# Minibinder variants against a putative pterin-4-alpha-carbinolamine dehydratase

The target is a putative pterin-4-alpha-carbinolamine dehydratase from Glycomyces.

Target sequence: MSDQPLTEAEIELALSELPGWSHVDDRLERTWSFGGHLQALAAATAIGLLNEQRNHHSDLAVNYDKLTVATTTHSAGHKVSAKDIDLATAVSLLLD

Starting binder sequence: SEQLRRLIKGLKAAIKGNKALLAELKKLEKATSGADGARVKQMVSDVKFVIKVEKRLLRIFQIELAIAES

Structure prediction before any mutation:
Amino acid sequence: MSDQPLTEAEIELALSELPGWSHVDDRLERTWSFGGHLQALAAATAIGLLNEQRNHHSDLAVNYDKLTVATTTHSAGHKVSAKDIDLATAVSLLLD
Amino acid sequence: SEQLRRLIKGLKAAIKGNKALLAELKKLEKATSGADGARVKQMVSDVKFVIKVEKRLLRIFQIELAIAES
């Protein structure tokens, strides 16, 4: 999996297949709403396991019944790389 | 890899435990009503969600293991 930053065109193409995800401030971000606080925490925990297995981490923010996931690649100069696209894809498979 | 195998084993055990919990909560749901019933319904919903996510994560790790072993 390449750590090289993706071009804007590459990111736009990837995002066309990732509904709900946005490219903002050199990060991929998405927010989910759940049926309550416990569900948001459960989702965050599952993403934590996914991140640890992939050795690629995201920022996770739980606000009551909402979870915001943001991901970027530090080694790509804090830019979006293929690793972020793959993580966003896996998170969407997990939660959608 | 050994990490994926252990995670898969742990997820299968967690799913089995949460399914047992769900069955008990569904019995409680049938026995409750009103405000207490509404709280039990929320607990049932929460455990169903946990199981759904655990199953999806298990599937993701199973696919990753198959790729790693190919």
């Amino acid at each position: 999996m390449s750590d090289q930053p993706l071009t804007e065109a590459e990111i736009e193409l990837a995002l066309s297949e990732l509904p709900g995800w946005s490219h903002v401030d050199d990060r991929l971000e998405r927010t989910w709403s759940f049926g309550g606080h416990l569900q948001a925490l459960a989702a965050a925990t599952a993403i934590g396991l996914l991140n640890e297995q992939r050795n690629h981490h995201s920022d996770l923010a739980v606000n009551y019944d909402k979870l915001t996931v943001a991901t970027t690649t530090h080694s790509a100069g804090h830019k979006v790389s293929a690793k972020d696209i793959d993580l966003a894809t896996a998170v969407s498979l997990l939660l959608d | 890899s050994e990490q994926l195998r252990r995670l898969i084993k742990g997820l299968k055990a967690a799913i089995k435990g949460n399914k047992a919990l769900l069955a008990e909560l569904k019995k409680l749901e049938k026995a409750t009503s009103g405000a207490d019933g509404a709280r039990v319904k929320q607990m049932v919903s929460d455990v169903k969600f946990v199981i759904k996510v655990e199953k999806r994560l298990l599937r993701i790790f199973q696919i990753e293991l198959a790729i790693a072993e190919s």

Every structure and outcome here is a computed prediction, untested by experiment.

## Histidine at 49

Histidine in place of the binder's Phe49 destabilizes the predicted complex relative to the starting design, which remains the incumbent. Phe49, on helix 2, packs against target Phe34, Gln39, Ala42 and Ala43, whereas histidine keeps only Phe34 and Gln39. Binder Ser45 also loses its hydrogen bond to target Gln39, and new packing by binder Val50 and Ile60 does not compensate. A smaller, more polar ring probably suits this largely nonpolar patch less well.

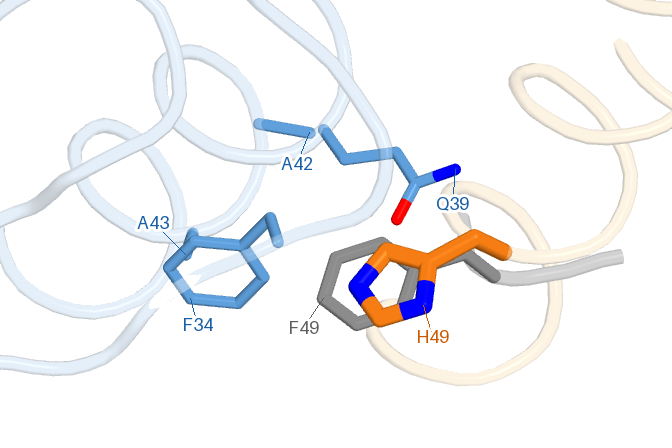
Histidine (orange) in place of binder Phe49 (gray), with target Phe34, Gln39, Ala42 and Ala43 (blue). Only one of the repeated predictions is pictured each time, with dashes for its possible hydrogen bonds; a bond that most other predictions lack is treated as absent in the text.

## Arginine at 4, tryptophan at 61, glutamine at 64

Per the model, arginine in place of Leu4, tryptophan in place of Phe61 and glutamine in place of Glu64 together probably lower affinity. Leu4 had rested on target Gln53, Phe61 had covered target Leu50 and Gln53, and Glu64 had formed a salt bridge with target Arg54. All three replacements only graze the surface, so the cost cannot be assigned to one.

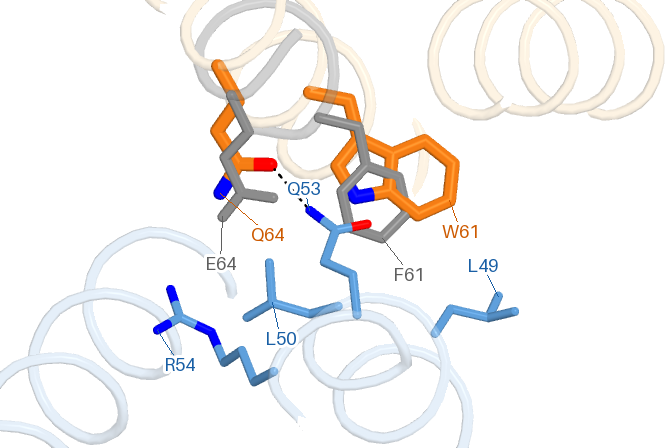
Tryptophan and glutamine in place of binder Phe61 and Glu64, with target Leu49, Leu50, Gln53 and Arg54.

## Methionine at 56, alanine at 57, glutamine at 61

Introducing methionine in place of Arg56, alanine in place of Leu57 and glutamine in place of Phe61 is expected to lower binding sharply. The variant has no reliable placement on the target. In the incumbent, Arg56 hydrogen-bonds to the backbone of target Leu94 and Asp96, and Leu57 sits against target Ala46, Leu49, Leu50 and Leu94. Removing both along with the Phe61 ring plausibly strips the center of the interface.

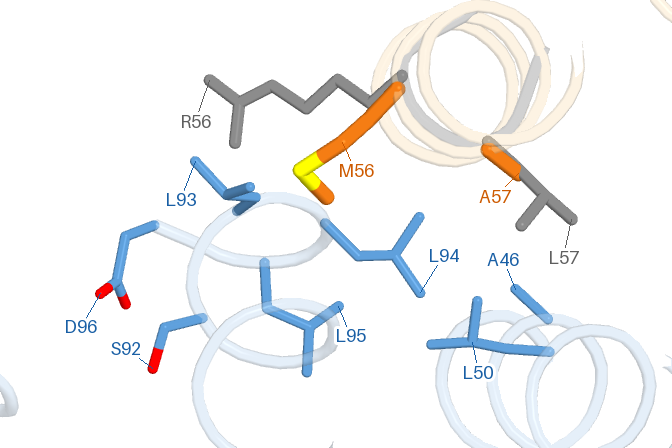
Methionine and alanine in place of binder Arg56 and Leu57, overlaid on the incumbent's pose, near target Ala46, Leu50, Leu94 and Asp96.

## Tyrosine at 3, alanine at 49, methionine at 60

Built from the incumbent, the variant with tyrosine in place of Gln3, alanine in place of Phe49 and methionine in place of Ile60 is predicted to be much the weaker binder. Its position is too uncertain to give contacts. Gln3 had hydrogen-bonded to target Gln53, and Ile60 had leaned on target Leu94. Given the histidine result, losing the Phe49 ring is a likely contributor.

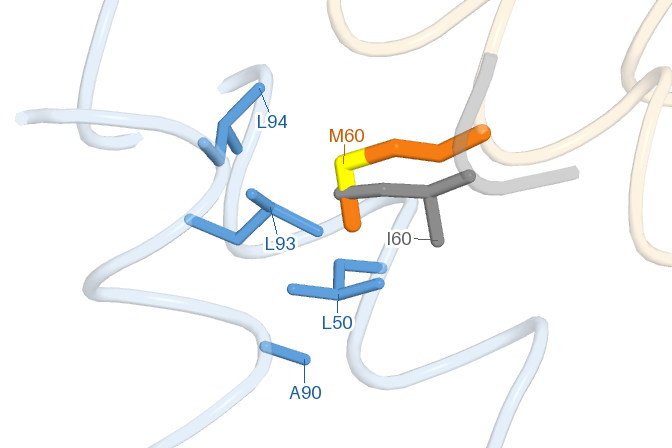
Methionine in place of binder Ile60, with target Leu50, Ala90, Leu93 and Leu94.

## Histidine at 49, leucine at 50, phenylalanine at 53

With histidine in place of Phe49, leucine in place of Val50 and phenylalanine in place of Val53, computed binding goes down steeply. His49 holds only target Gln39, while binder Leu50 settles against target Ala42. Position 53 leaves target Leu94 for target Phe34, Ala42, Ala43 and Leu95. The new ring thus takes over much of Phe49's patch without rescuing the design.

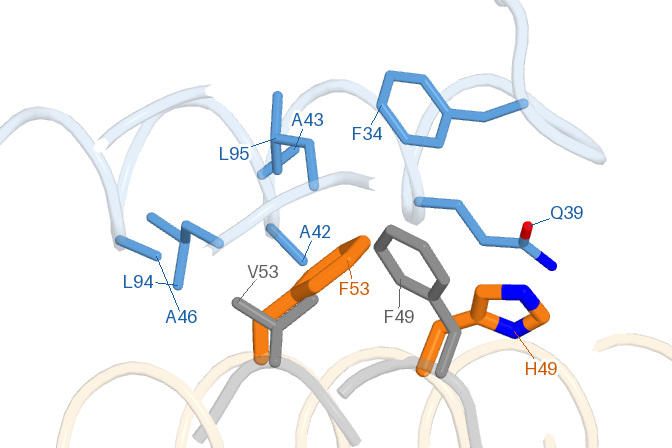
Histidine and phenylalanine in place of binder Phe49 and Val53, with target Phe34, Gln39, Ala42, Ala43, Leu94 and Leu95.

## Phenylalanine at 7

Checked in silico, phenylalanine in place of Leu7 looks like an upgrade, and this variant becomes the incumbent. Both side chains reach from helix 1 to pack against target Gln53, and binder Ser45 loses its hydrogen bond to target Gln39. These contacts do not explain the gain, though a broad ring may cover the target helix better.

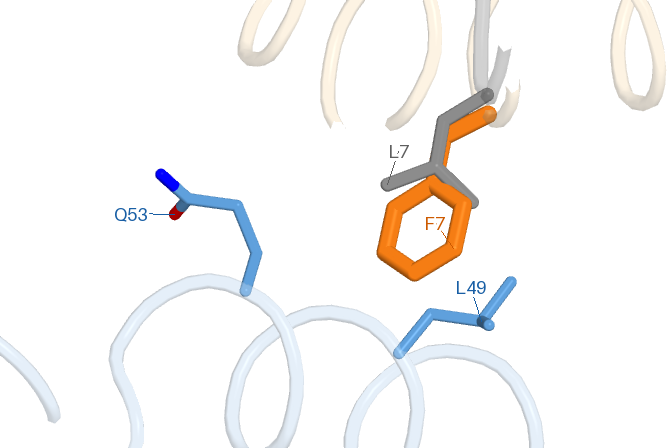
Phenylalanine in place of binder Leu7, with target Leu49 and Gln53.

## Asparagine at 46, leucine at 53, methionine at 61

Combining asparagine in place of Asp46, leucine in place of Val53 and methionine in place of Phe61 destabilizes the modelled complex. Asn46 preserves the packing against target Leu38 and the hydrogen bond to target Gln39. Position 53 trades target Leu94 for Ala42 and Ala43. Met61 keeps target Gln53 but gives up target Leu49 and Leu50, and binder Leu57 loses target Ala46. Thinner hydrophobic packing is a plausible cause.

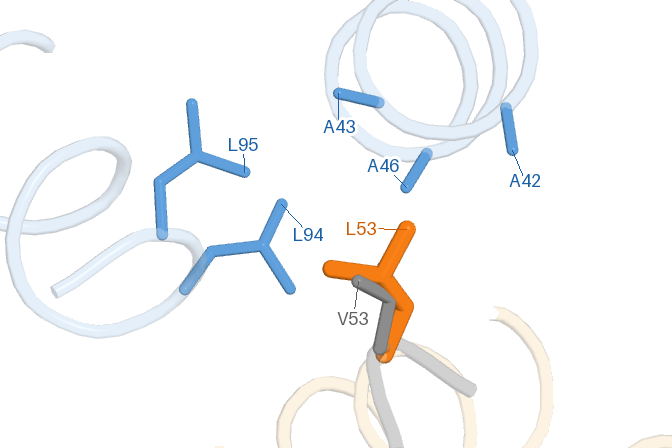
Leucine in place of binder Val53, with target Ala42, Ala43, Ala46, Leu94 and Leu95.

## Leucine at 49, aspartate at 56, glutamate at 61

Per the model, leucine in place of Phe49, aspartate in place of Arg56 and glutamate in place of Phe61 probably lower affinity greatly. No dependable bound arrangement emerges. Two interface rings disappear, and carboxylates replace side chains that lay against target Leu49, Leu50 and Leu94, where burying them would likely be costly.

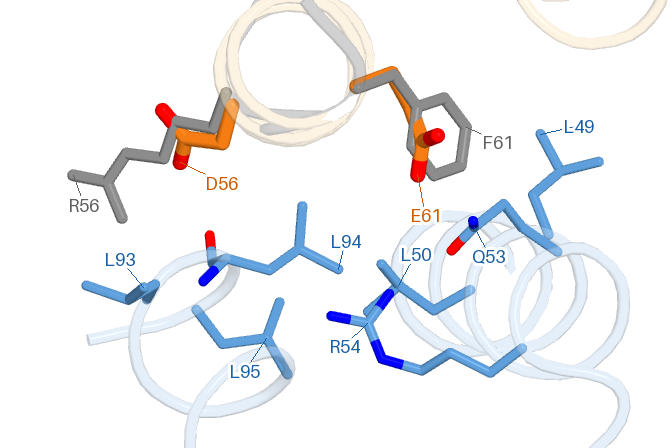
Aspartate and glutamate in place of binder Arg56 and Phe61, overlaid on the incumbent's pose, near target Leu49, Leu50, Gln53 and Leu94.

## Lysine at 49

Introducing lysine in place of Phe49 is predicted to lower binding severely. This mutation alone leaves the binder without a trustworthy docked position. A flexible, charged side chain is presumably an even poorer substitute than histidine for the ring lying against target Phe34 and Gln39.

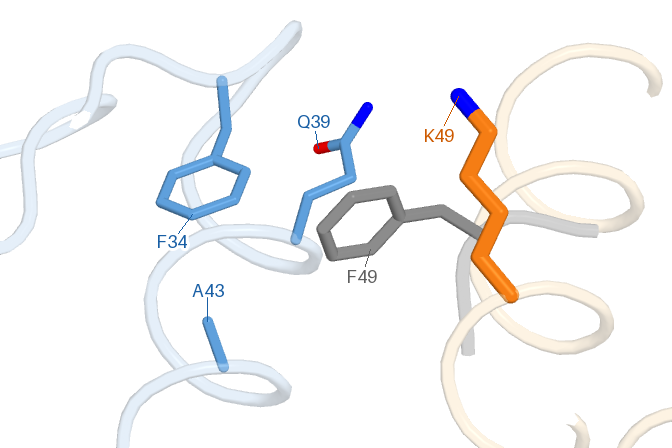
Lysine in place of binder Phe49, with target Phe34, Gln39 and Ala43.

## Methionine at 8, alanine at 27, glutamate at 28

The variant with methionine in place of Ile8, alanine in place of Lys27 and glutamate in place of Leu28 is computed to bind about as well as the incumbent, and is not kept. None of these helix 1 positions touches the target consistently, before or after, which probably explains the tolerance.

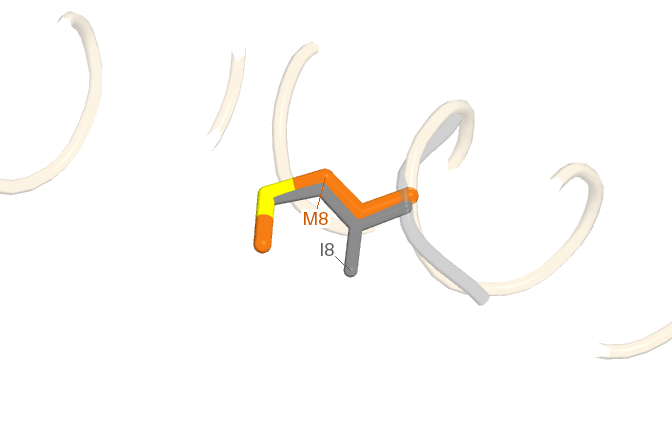
Methionine in place of binder Ile8, with no target residue near enough to show.

## Serine at 64

With serine in place of Glu64, predicted binding goes down. The salt bridge to target Arg54 vanishes, and the short, neutral serine finds no lasting partner. As nothing else is mutated, this suggests that the charge pair itself contributes.

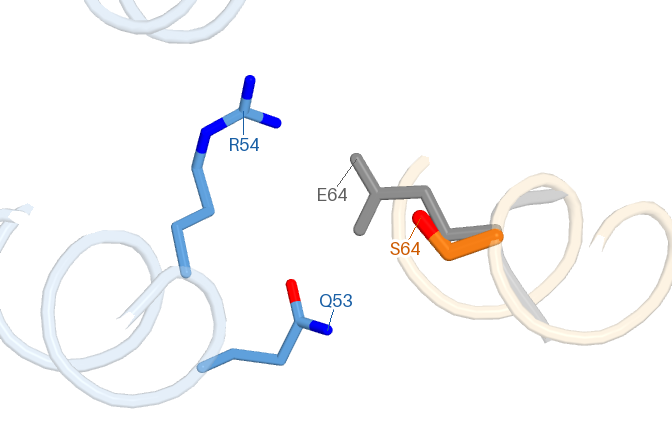
Serine in place of binder Glu64, with target Gln53 and Arg54.

## Tyrosine at 4, asparagine at 46, leucine at 61

Checked in silico, the set of tyrosine in place of Leu4, asparagine in place of Asp46 and leucine in place of Phe61 looks like a major downgrade. Tyr4 and Asn46 retain their predecessors' contacts. Leu61 loses target Leu49 and Leu50 and merely brushes target Gln53, while binder Leu57 again loses target Ala46. Contacts gained elsewhere do not compensate. Suspicion falls on position 61, although it is not isolated.

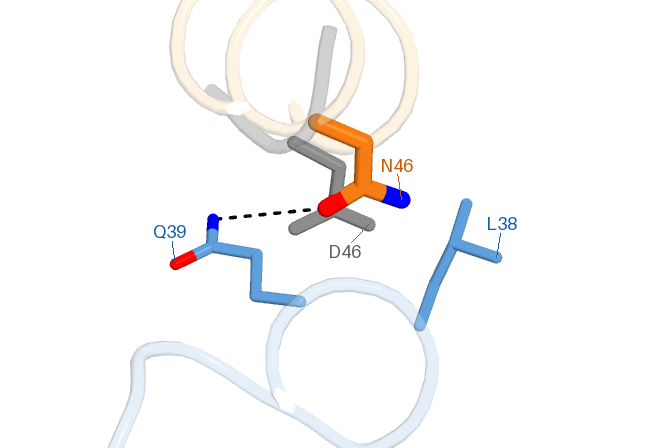
Asparagine in place of binder Asp46, with target Leu38 and Gln39.

## Methionine at 3

Methionine in place of Gln3 leaves the predicted stability of the complex essentially unchanged, so the incumbent stays. In that design Gln3 only skims target Glu52 and Gln53. Methionine packs against target Gln53, but the added contact appears to be worth little.

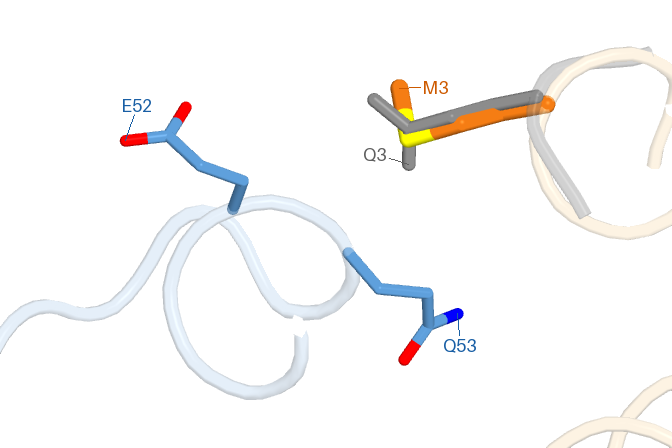
Methionine in place of binder Gln3, with target Glu52 and Gln53.

## Glutamine at 26 and 43, isoleucine at 53

Per the model, glutamine in place of Lys26, glutamine in place of Met43 and isoleucine in place of Val53 probably boost affinity greatly, and all three pass into the new incumbent. Positions 26 and 43 have no persistent target contact in either form. Ile53 rests on target Leu94 as valine does. Elsewhere, binder Gln3 regains its hydrogen bond to target Gln53, and binder Phe7 adds packing against target Glu52. Isoleucine's extra carbon may fill the interface more snugly, but the glutamines could also help indirectly, and no variant separates these effects.

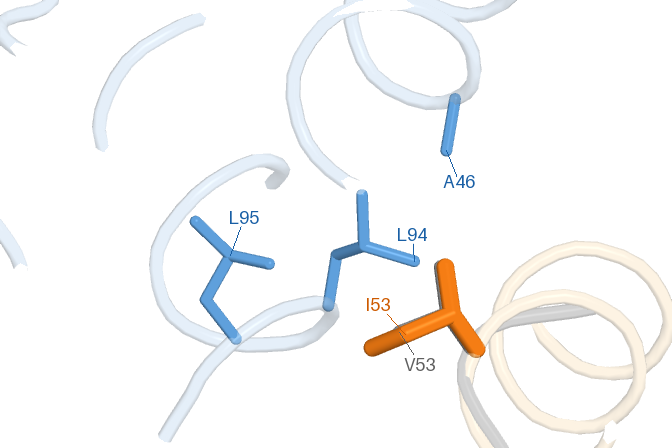
Isoleucine in place of binder Val53, with target Ala46, Leu94 and Leu95.

## Histidine at 3, asparagine at 7, glutamine at 64

Introducing histidine in place of Gln3, asparagine in place of Phe7 and glutamine in place of Glu64 is expected to lower binding by a wide margin. Only glancing contacts replace Gln3's hydrogen bond, Glu64's salt bridge and Phe7's packing across target Leu49, Glu52 and Gln53. The loss agrees with the single mutations at positions 7 and 64.

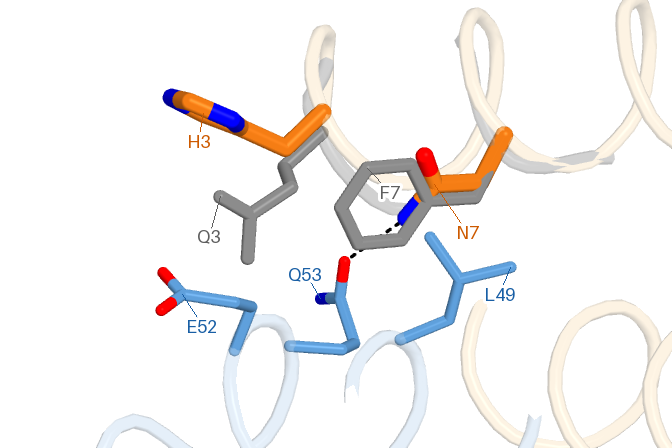
Histidine and asparagine in place of binder Gln3 and Phe7, with target Leu49, Glu52 and Gln53.

## Asparagine at 7 and 49, valine at 61

Built from the incumbent, the variant with asparagine in place of both Phe7 and Phe49 and valine in place of Phe61 is by far the weaker binder in the model. It cannot be placed with confidence. The smaller side chains probably cannot cover either the patch at target Phe34 and Gln39 or the one around target Leu49 and Gln53.

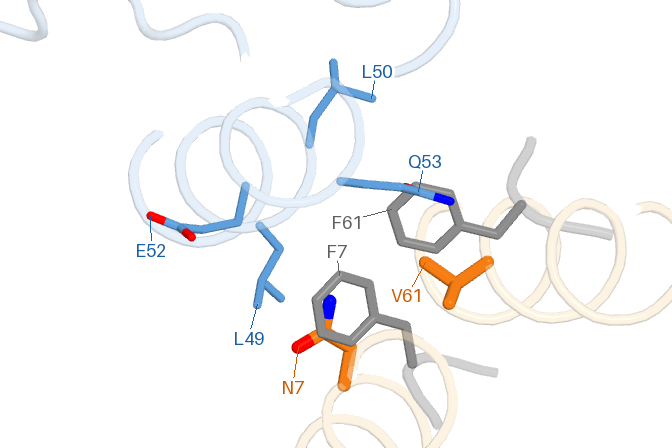
Asparagine and valine in place of binder Phe7 and Phe61, with target Leu49, Leu50, Glu52 and Gln53.

## The best design and what the target favors

The best design carries Phe7, Gln26, Gln43 and Ile53. It is predicted to bind far better than the start, and its interface is modelled with confidence.

Final binder sequence: SEQLRRFIKGLKAAIKGNKALLAELQKLEKATSGADGARVKQQVSDVKFVIKIEKRLLRIFQIELAIAES

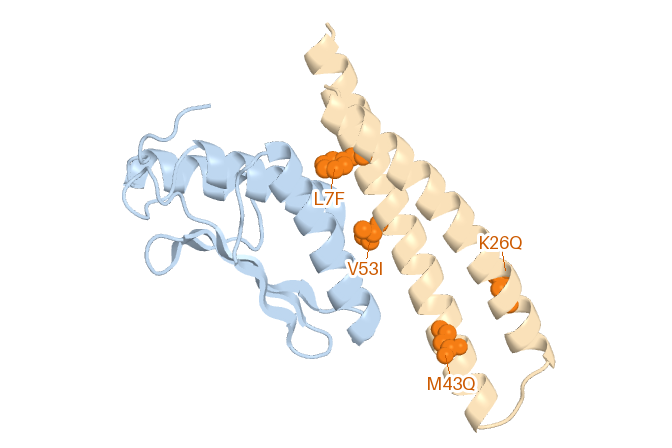
The final complex, with the target pale blue, the binder pale orange and side chains that differ from the start as orange spheres.

The predictions favor a hydrophobic stripe along binder helix 2 with phenylalanine at each end: Phe49 against target Phe34 and Gln39, and Phe61 against target Leu49, Leu50 and Gln53. Between them, the binder's aliphatic Ile53, Leu57 and Ile60 gather around target Leu94. On helix 1, Phe7 adds another ring over target Leu49, Glu52 and Gln53.

Polar contacts border this stripe. An acidic residue at binder position 64 pairs with target Arg54, and binder Arg56 hydrogen-bonds to the backbone of target Leu94 and Asp96. Binder Gln3, Gln42 and Asp46 bond respectively to target Gln53, the Gly35 backbone and Gln39, though position 3 also accepts methionine. Single mutations support Phe7, Phe49 and Glu64, while the other preferences rest on combined mutations or contacts alone.

The predictions disfavor small, polar or charged replacements for the phenylalanines, and a neutral residue at 64. Bulk alone is no remedy, since the variants carrying tryptophan at 61, or leucine or phenylalanine at 53, also fare worse.